Interviewer: The target is a putative hydrolase from Bacteria division CPR2, with this sequence: MKFAVATKAVILNPKGEVLILVKSNKDEINPKTADIPGGRLKFSEKIEDCLKREIEEETSIKEINIIAPSKTWSLIKDDMHLVGITFAVTTNTYEVKTSFEHESFSWLSPEEILESNLSDWIKEEVRAALKIASQN

The starting minibinder is: QSAAEELHDLFREIRKKMKKVLGVSFVSLSLDSENRTLRIDYLGDDDDDDDLHSINLTPDPDDDDDDDDDIDAAFIALLRRFLADLDAADR

Folding the sequences together gives this model.
Amino acid sequence: MKFAVATKAVILNPKGEVLILVKSNKDEINPKTADIPGGRLKFSEKIEDCLKREIEEETSIKEINIIAPSKTWSLIKDDMHLVGITFAVTTNTYEVKTSFEHESFSWLSPEEILESNLSDWIKEEVRAALKIASQN
Amino acid sequence: QSAAEELHDLFREIRKKMKKVLGVSFVSLSLDSENRTLRIDYLGDDDDDDDLHSINLTPDPDDDDDDDDDIDAAFIALLRRFLADLDAADR
């Protein structure tokens, strides 16, 4: 039985679209599923440094502005109790280069996401981040 | 106009056209600079999100202009060609 911490990002581009990634078939419970950037905190790593590192590793996006935490969550996956913090984030670029963890990406408007058959958890994350972004 | 911005604008138009012509609800893009390939993944309108479909876009083997120095231009050309095909199908 282990505990871990993860960060995730709802990244908004200058047109207000959200970055959605598609997982590769390598691991996890649901390969080829939609995802948002993020990953696990390393020992001794600050939370915001984890967020920046995971975004850069997964998308090659270096220039970001972290607005605020938008949602916390937790789940149990195998022998892991994972606690997560999702952040609302902006960037000034459209350029994305995915890592081996993800095979594709899309910039989608909030309307496209909410009207899609994407998973409910993604829609909930997007709604929370949009609320935070609209307050700023 | 940066190449990244042009790619984004083209893919946005492709998403709009694919929704109209093919009835898709989600479209994503995979860029492979090493193999100079593009793949477009999409979902149909139903609730089953594990049925991703793929369209592979590859360079014309007889098109040797510009000698592939500019990978961004190659990707832009692939997307423009695909959009033209979608426009033809829409009519």

Designer: Every structure and every effect on binding we discuss is predicted by computer, not measured.

Interviewer: The first candidate swaps G to Q at position 44 and D to A at position 49. What do these binder residues touch?

Designer: Both sit in a loop, G44 grazing the target's N117, and D49 its K32, N117 and S119. Predicted binding is essentially unchanged. Q44 still brushes N117 and A49 has no steady partner, so these light contacts probably contribute little. The starting design remains the running best.

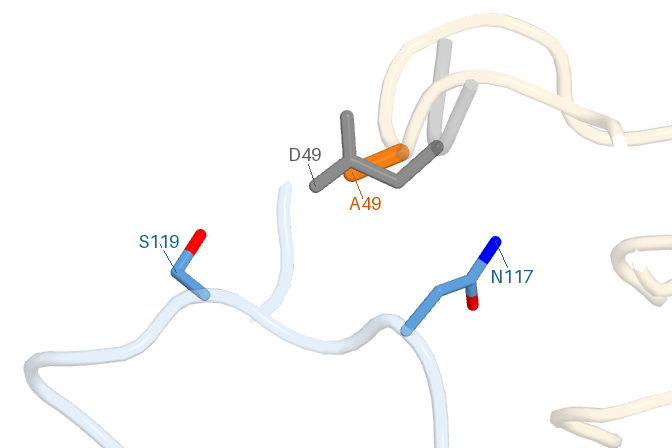
D to A at position 49 near the target's N117 and S119, with the old side chain gray, the new one orange and target residues blue. Throughout, dashed lines are the polar contacts of just the one model drawn; the discussion ignores those that don't recur across predictions.

Interviewer: What about D to T at position 9 with F to L at position 26?

Designer: D9, in the first helix, forms a salt bridge with the target's K15. F26, on the first strand, rests against the target's I20, V22, L108 and L118. Predicted binding is weaker, and the binder cannot be placed reliably. Leucine may underfill that hydrophobic patch, but the salt bridge goes too, so neither swap can be singled out.

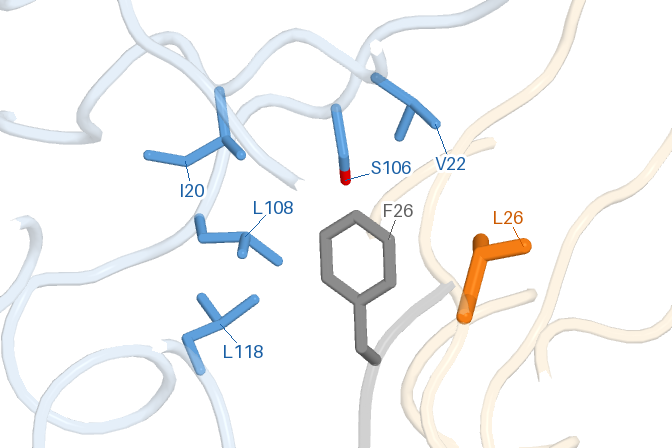
F to L at position 26, overlaid on the earlier pose, with the target's I20, V22, S106, L108 and L118.

Interviewer: And S to N at position 28?

Designer: This first-strand serine hydrogen-bonds to the target's S104 and lies against its F105. The swap is computed to be unfavorable, leaving the binder's placement uncertain. Asparagine may be too bulky where the binder's strand meets the target's.

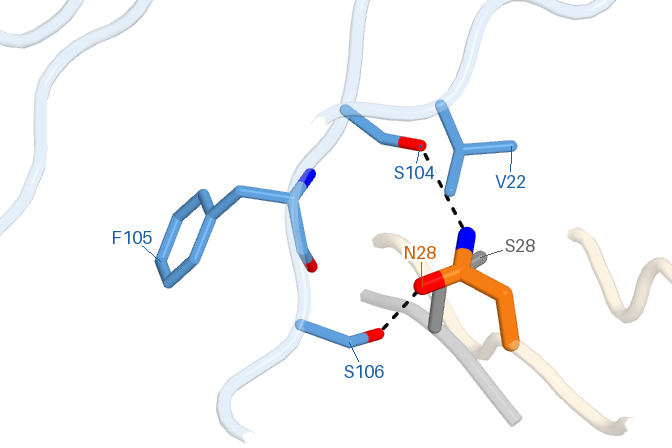
S to N at position 28, with the target's V22, S104, F105 and S106.

Interviewer: Further along that strand, what does L to N at position 31 do?

Designer: L31 only skims the target's V96. Predicted binding stays about level. N31 skims V96 and F105, suggesting an edge position that tolerates a polar group.

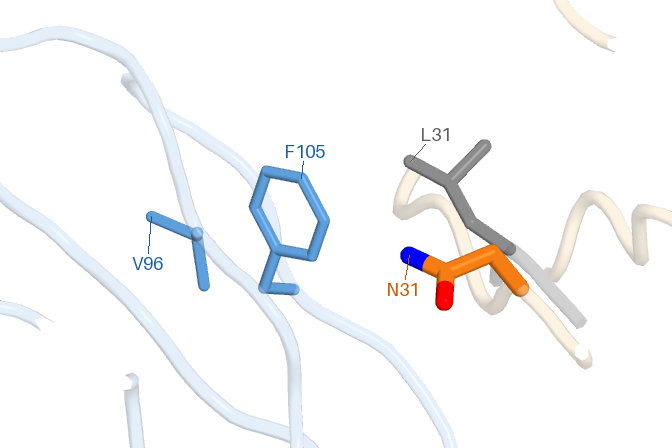
L to N at position 31, with the target's V96 and F105.

Interviewer: How about E to D at position 5?

Designer: E5, in the first helix, leans on the target's Y94. There is no real predicted gain or loss. The shorter aspartate keeps the charge and still reaches Y94.

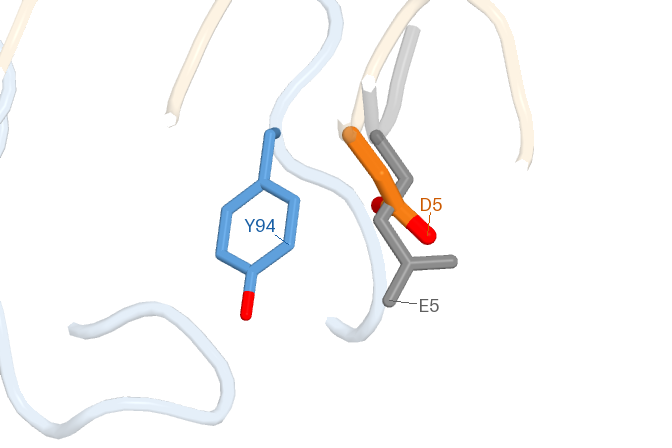
E to D at position 5, with the target's Y94.

Interviewer: And L to M at position 52?

Designer: This loop leucine lightly touches the target's V22 and K32. Predicted binding is about the same, although methionine settles more closely against both. None of the swaps so far is carried forward.

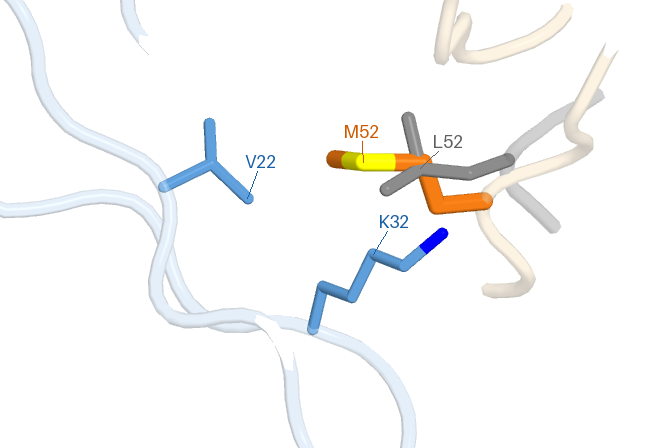
L to M at position 52, with the target's V22 and K32.

Interviewer: What happens with R to Y at position 15?

Designer: R15, in the first helix, makes salt bridges to the target's E17 and E112, hydrogen-bonds to its W107 backbone and lies against L108. The result is a large predicted gain, and this becomes the running best. Y15 rests on L108 and E112, while the binder's R12, already paired with E17, takes over the bonds to W107 and E112. The binder's H8 loses touch with the target's K15. It seems one arginine can serve this acidic patch, leaving a ring to cover the leucine.

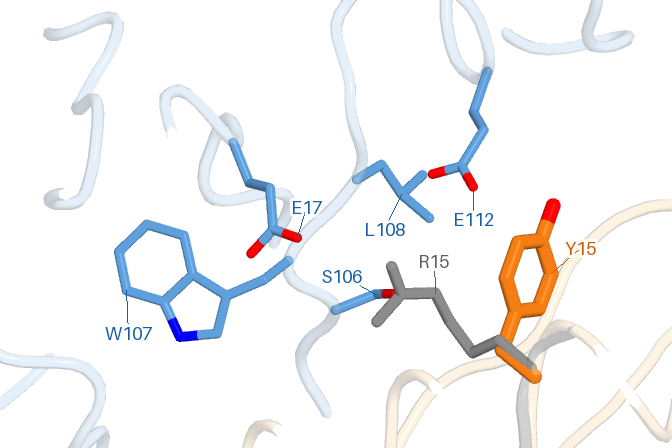
R to Y at position 15, with the target's E17, S106, W107, L108 and E112.

Interviewer: On that design, what about S to I at position 25?

Designer: S25, on the first strand, grazes the target's S116 and N117. Predicted binding hardly moves, so serine stays. Isoleucine does press against N117, but a hydrophobic group probably earns little beside that polar residue.

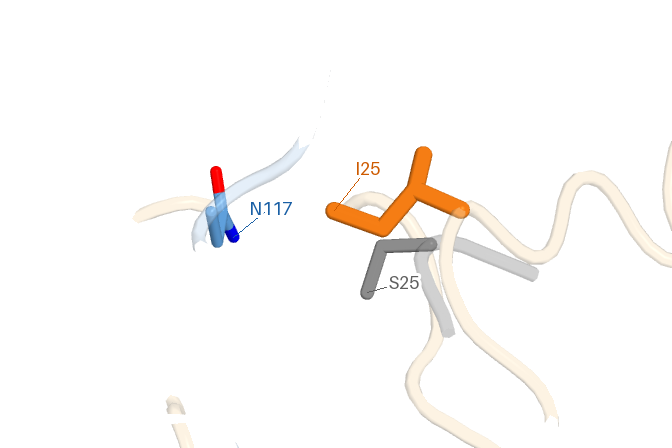
S to I at position 25, with the target's N117.

Interviewer: Another candidate pairs H to Y at position 8 with D to N at position 41.

Designer: H8, in the first helix, hydrogen-bonds to the target's E17 and sits against Y94 and W107. D41, on the second strand, brushes the target's I29 and S104. Predicted binding is improved, and both swaps enter the running best. Y8 keeps those contacts and also lies against K15 and E17, while N41 lightly touches E103 and S104. Elsewhere, the binder's F11 meets the target's S106 and its D45 backbone bonds to N117, though D9 loses its salt bridge. The larger ring may help, as may removing a negative charge near E103, but their shares cannot be separated.

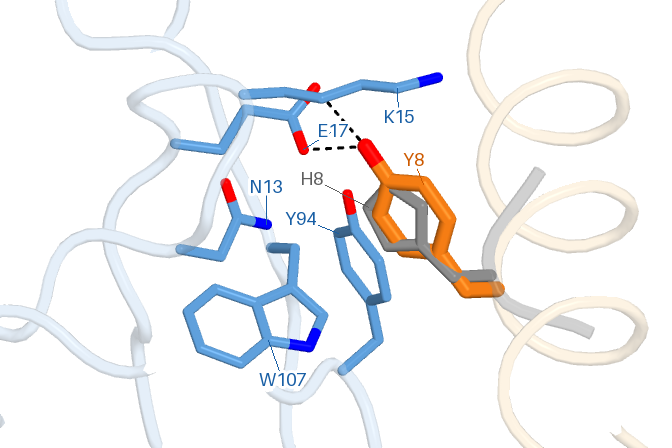
H to Y at position 8, with the target's N13, K15, E17, Y94 and W107.

Interviewer: What about S to A at position 28?

Designer: The serine still hydrogen-bonds to the target's S104 and contacts F105. Predicted binding is stronger, making this the running best. A28 nestles against both residues, the binder's N41 now hydrogen-bonds to E103 and S104, and its S30 rests on S104. A small methyl group plausibly lets the strands fit snugly, with N41 replacing the lost hydrogen bond.

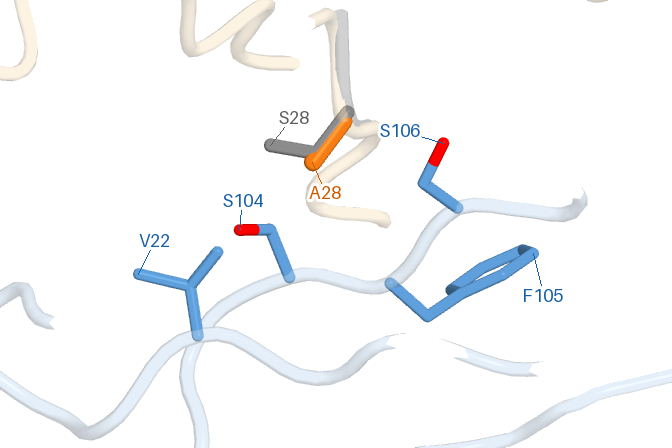
S to A at position 28, with the target's V22, S104, F105 and S106.

Interviewer: Now take F to Q at position 11, Y to R at position 15 and L to I at position 43.

Designer: In the helix, F11 covers the target's S106 and W107, and Y15 its L108 and E112. L43, on the second strand, skims the target's L118. Predicted binding is much weaker, so the swaps are dropped. Q11 only brushes F105, and I43 brushes N117 and L118. R15 reclaims the bonds to W107 and E112 from the binder's R12, which now sits near the target's like-charged K15. This probably undoes the earlier tyrosine gain, and losing the F11 ring may add to the cost.

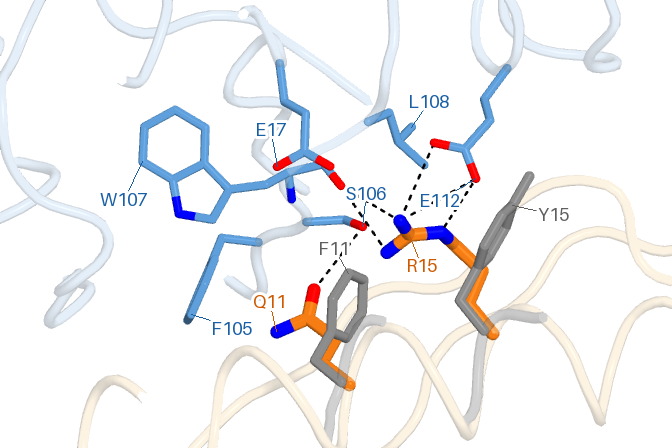
Y to R at position 15 and F to Q at position 11, with the target's E17, F105, S106, W107, L108 and E112.

Interviewer: And A to F at position 28?

Designer: A28 lies against the target's S104 and F105. The swap is computed to be strongly unfavorable, with no trustworthy arrangement of the complex, and alanine stays. Taken with asparagine, this suggests room for only a very small side chain.

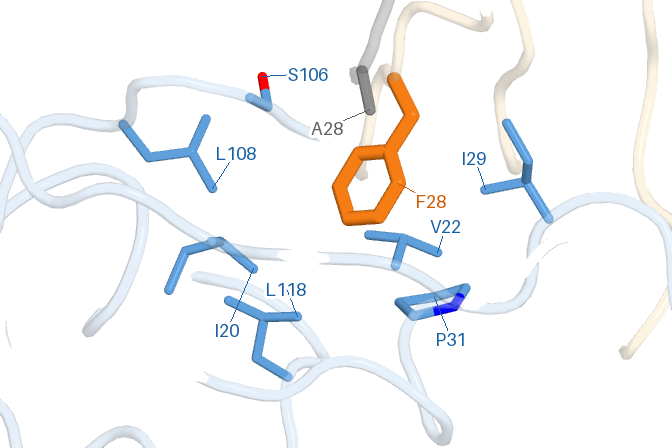
A to F at position 28, with the target's I20, V22, I29, P31, S106, L108 and L118.

Interviewer: What about L to P at position 43 with D to Q at position 45?

Designer: L43 grazes the target's L118, and D45, in the following loop, bonds through its backbone to N117. Together they bring a large predicted loss and are discarded. P43 brushes the target's I29 instead, and Q45 has no steady contact. The binder's G44 also loses N117, and N41 loses its bond to E103. Proline lacks a backbone NH and may distort the strand and loop, though it is not tested alone.

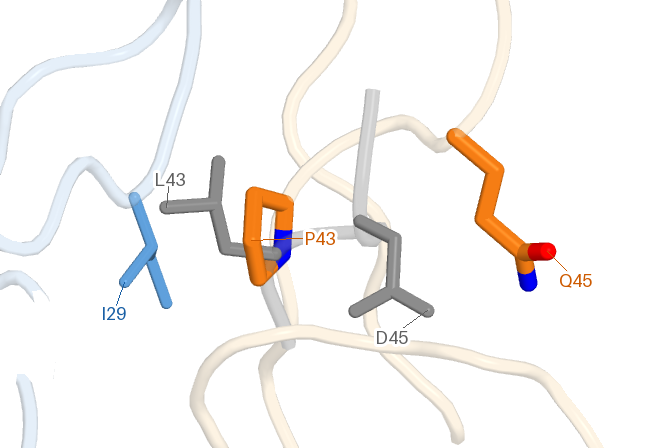
L to P at position 43 and D to Q at position 45, with the old binder overlaid on the new pose beside the target's I29.

Interviewer: Consider D to K at position 9, F to E at position 26 and R to G at position 39.

Designer: D9 now only grazes the target's K15, and R39, on the second strand, its E103. F26 fills the patch of I20, V22, S106, L108 and L118. Predicted binding is sharply reduced, with no dependable pose, so the running best stands. Burying a charge in that largely hydrophobic patch is the likeliest cause, but lysine near K15 or glycine in a strand could also hurt.

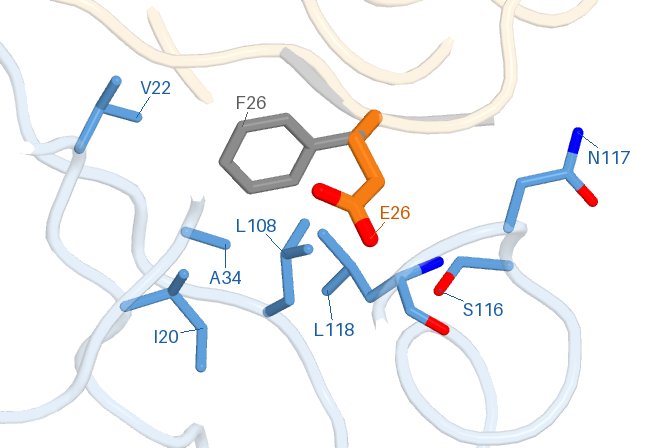
F to E at position 26, overlaid on the earlier pose, with the target's I20, V22, A34, L108, S116, N117 and L118.

Interviewer: And D to K at position 45, D to P at position 48 and D to G at position 50?

Designer: In this loop, D45 has its backbone bond to the target's N117, D48 has no steady partner, and D50 skims the target's K32 and T33. The set is computed to be favorable and joins the running best. K45 keeps the backbone bond, P48 brushes N117, and G50 touches what D50 did. The binder's unchanged D49 now rests on T33 and bonds to the backbones of A34 and N117. Less crowded negative charge, plus proline and glycine, may reshape the loop to seat D49, though no single swap can be credited.

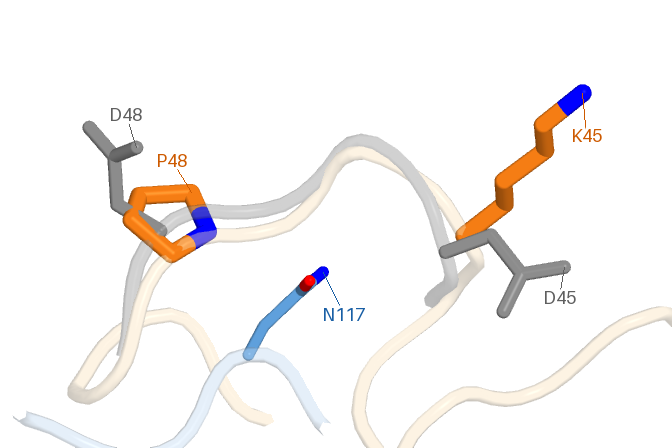
D to K at position 45 and D to P at position 48, with the target's N117.

Interviewer: What about D to G at position 67?

Designer: This loop residue has no steady target contact. Predicted binding is effectively unchanged, and glycine makes no lasting contact either, so aspartate stays.

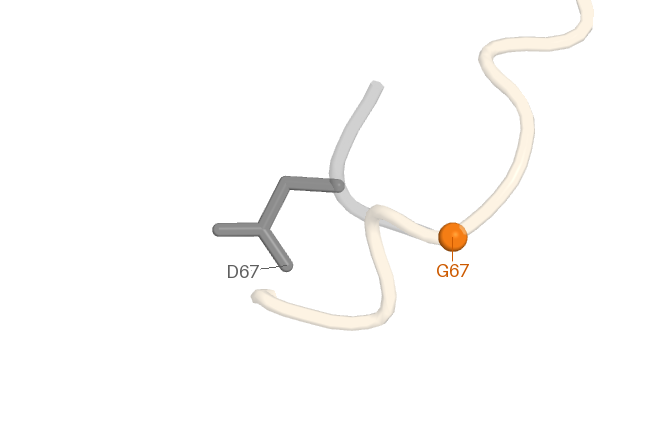
D to G at position 67, with the old binder overlaid on the new pose and no target residue close enough to draw.

Interviewer: Which design is best overall?

Designer: The one adding Y8, Y15, A28, N41, K45, P48 and G50 to the start. Its predicted binding is far stronger, and its interface is modelled with confidence. Its sequence is: QSAAEELYDLFREIYKKMKKVLGVSFVALSLDSENRTLRINYLGKDDPDGDLHSINLTPDPDDDDDDDDDIDAAFIALLRRFLADLDAADR

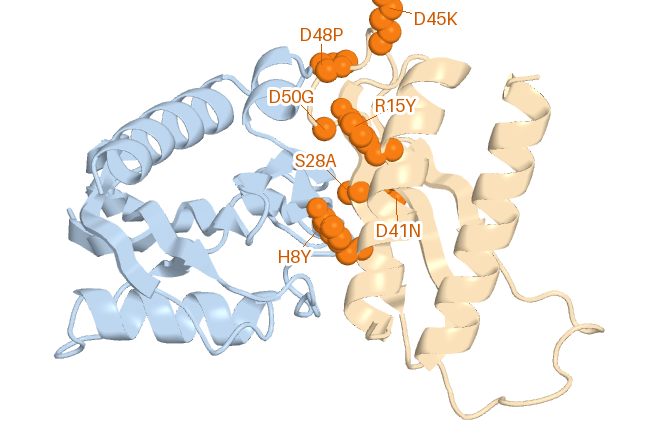
The final complex, with the target pale blue, the binder pale orange and side chains that differ from the start as orange spheres.

Interviewer: So what does this target want from a binder?

Designer: The predictions favor a strand whose backbone at positions 27 and 29 bonds to the target's S106 and F105, with a tiny alanine at 28 and phenylalanine at 26 on the patch around I20, V22, L108 and L118. On the helix, they favor aromatic rings at 8, 11 and 15 over the target's Y94, W107 and L108, with R12 serving E17 and E112. A neutral amide at 41 suits the target's E103 and S104, and the following loop holds N117 through its backbone, with D49 reaching T33, A34 and S119.

They disfavor bulk at 28 and a competing arginine at 15. Judging only from combined swaps, they also argue against a smaller or charged residue at 26, glutamine at 11 and proline at 43.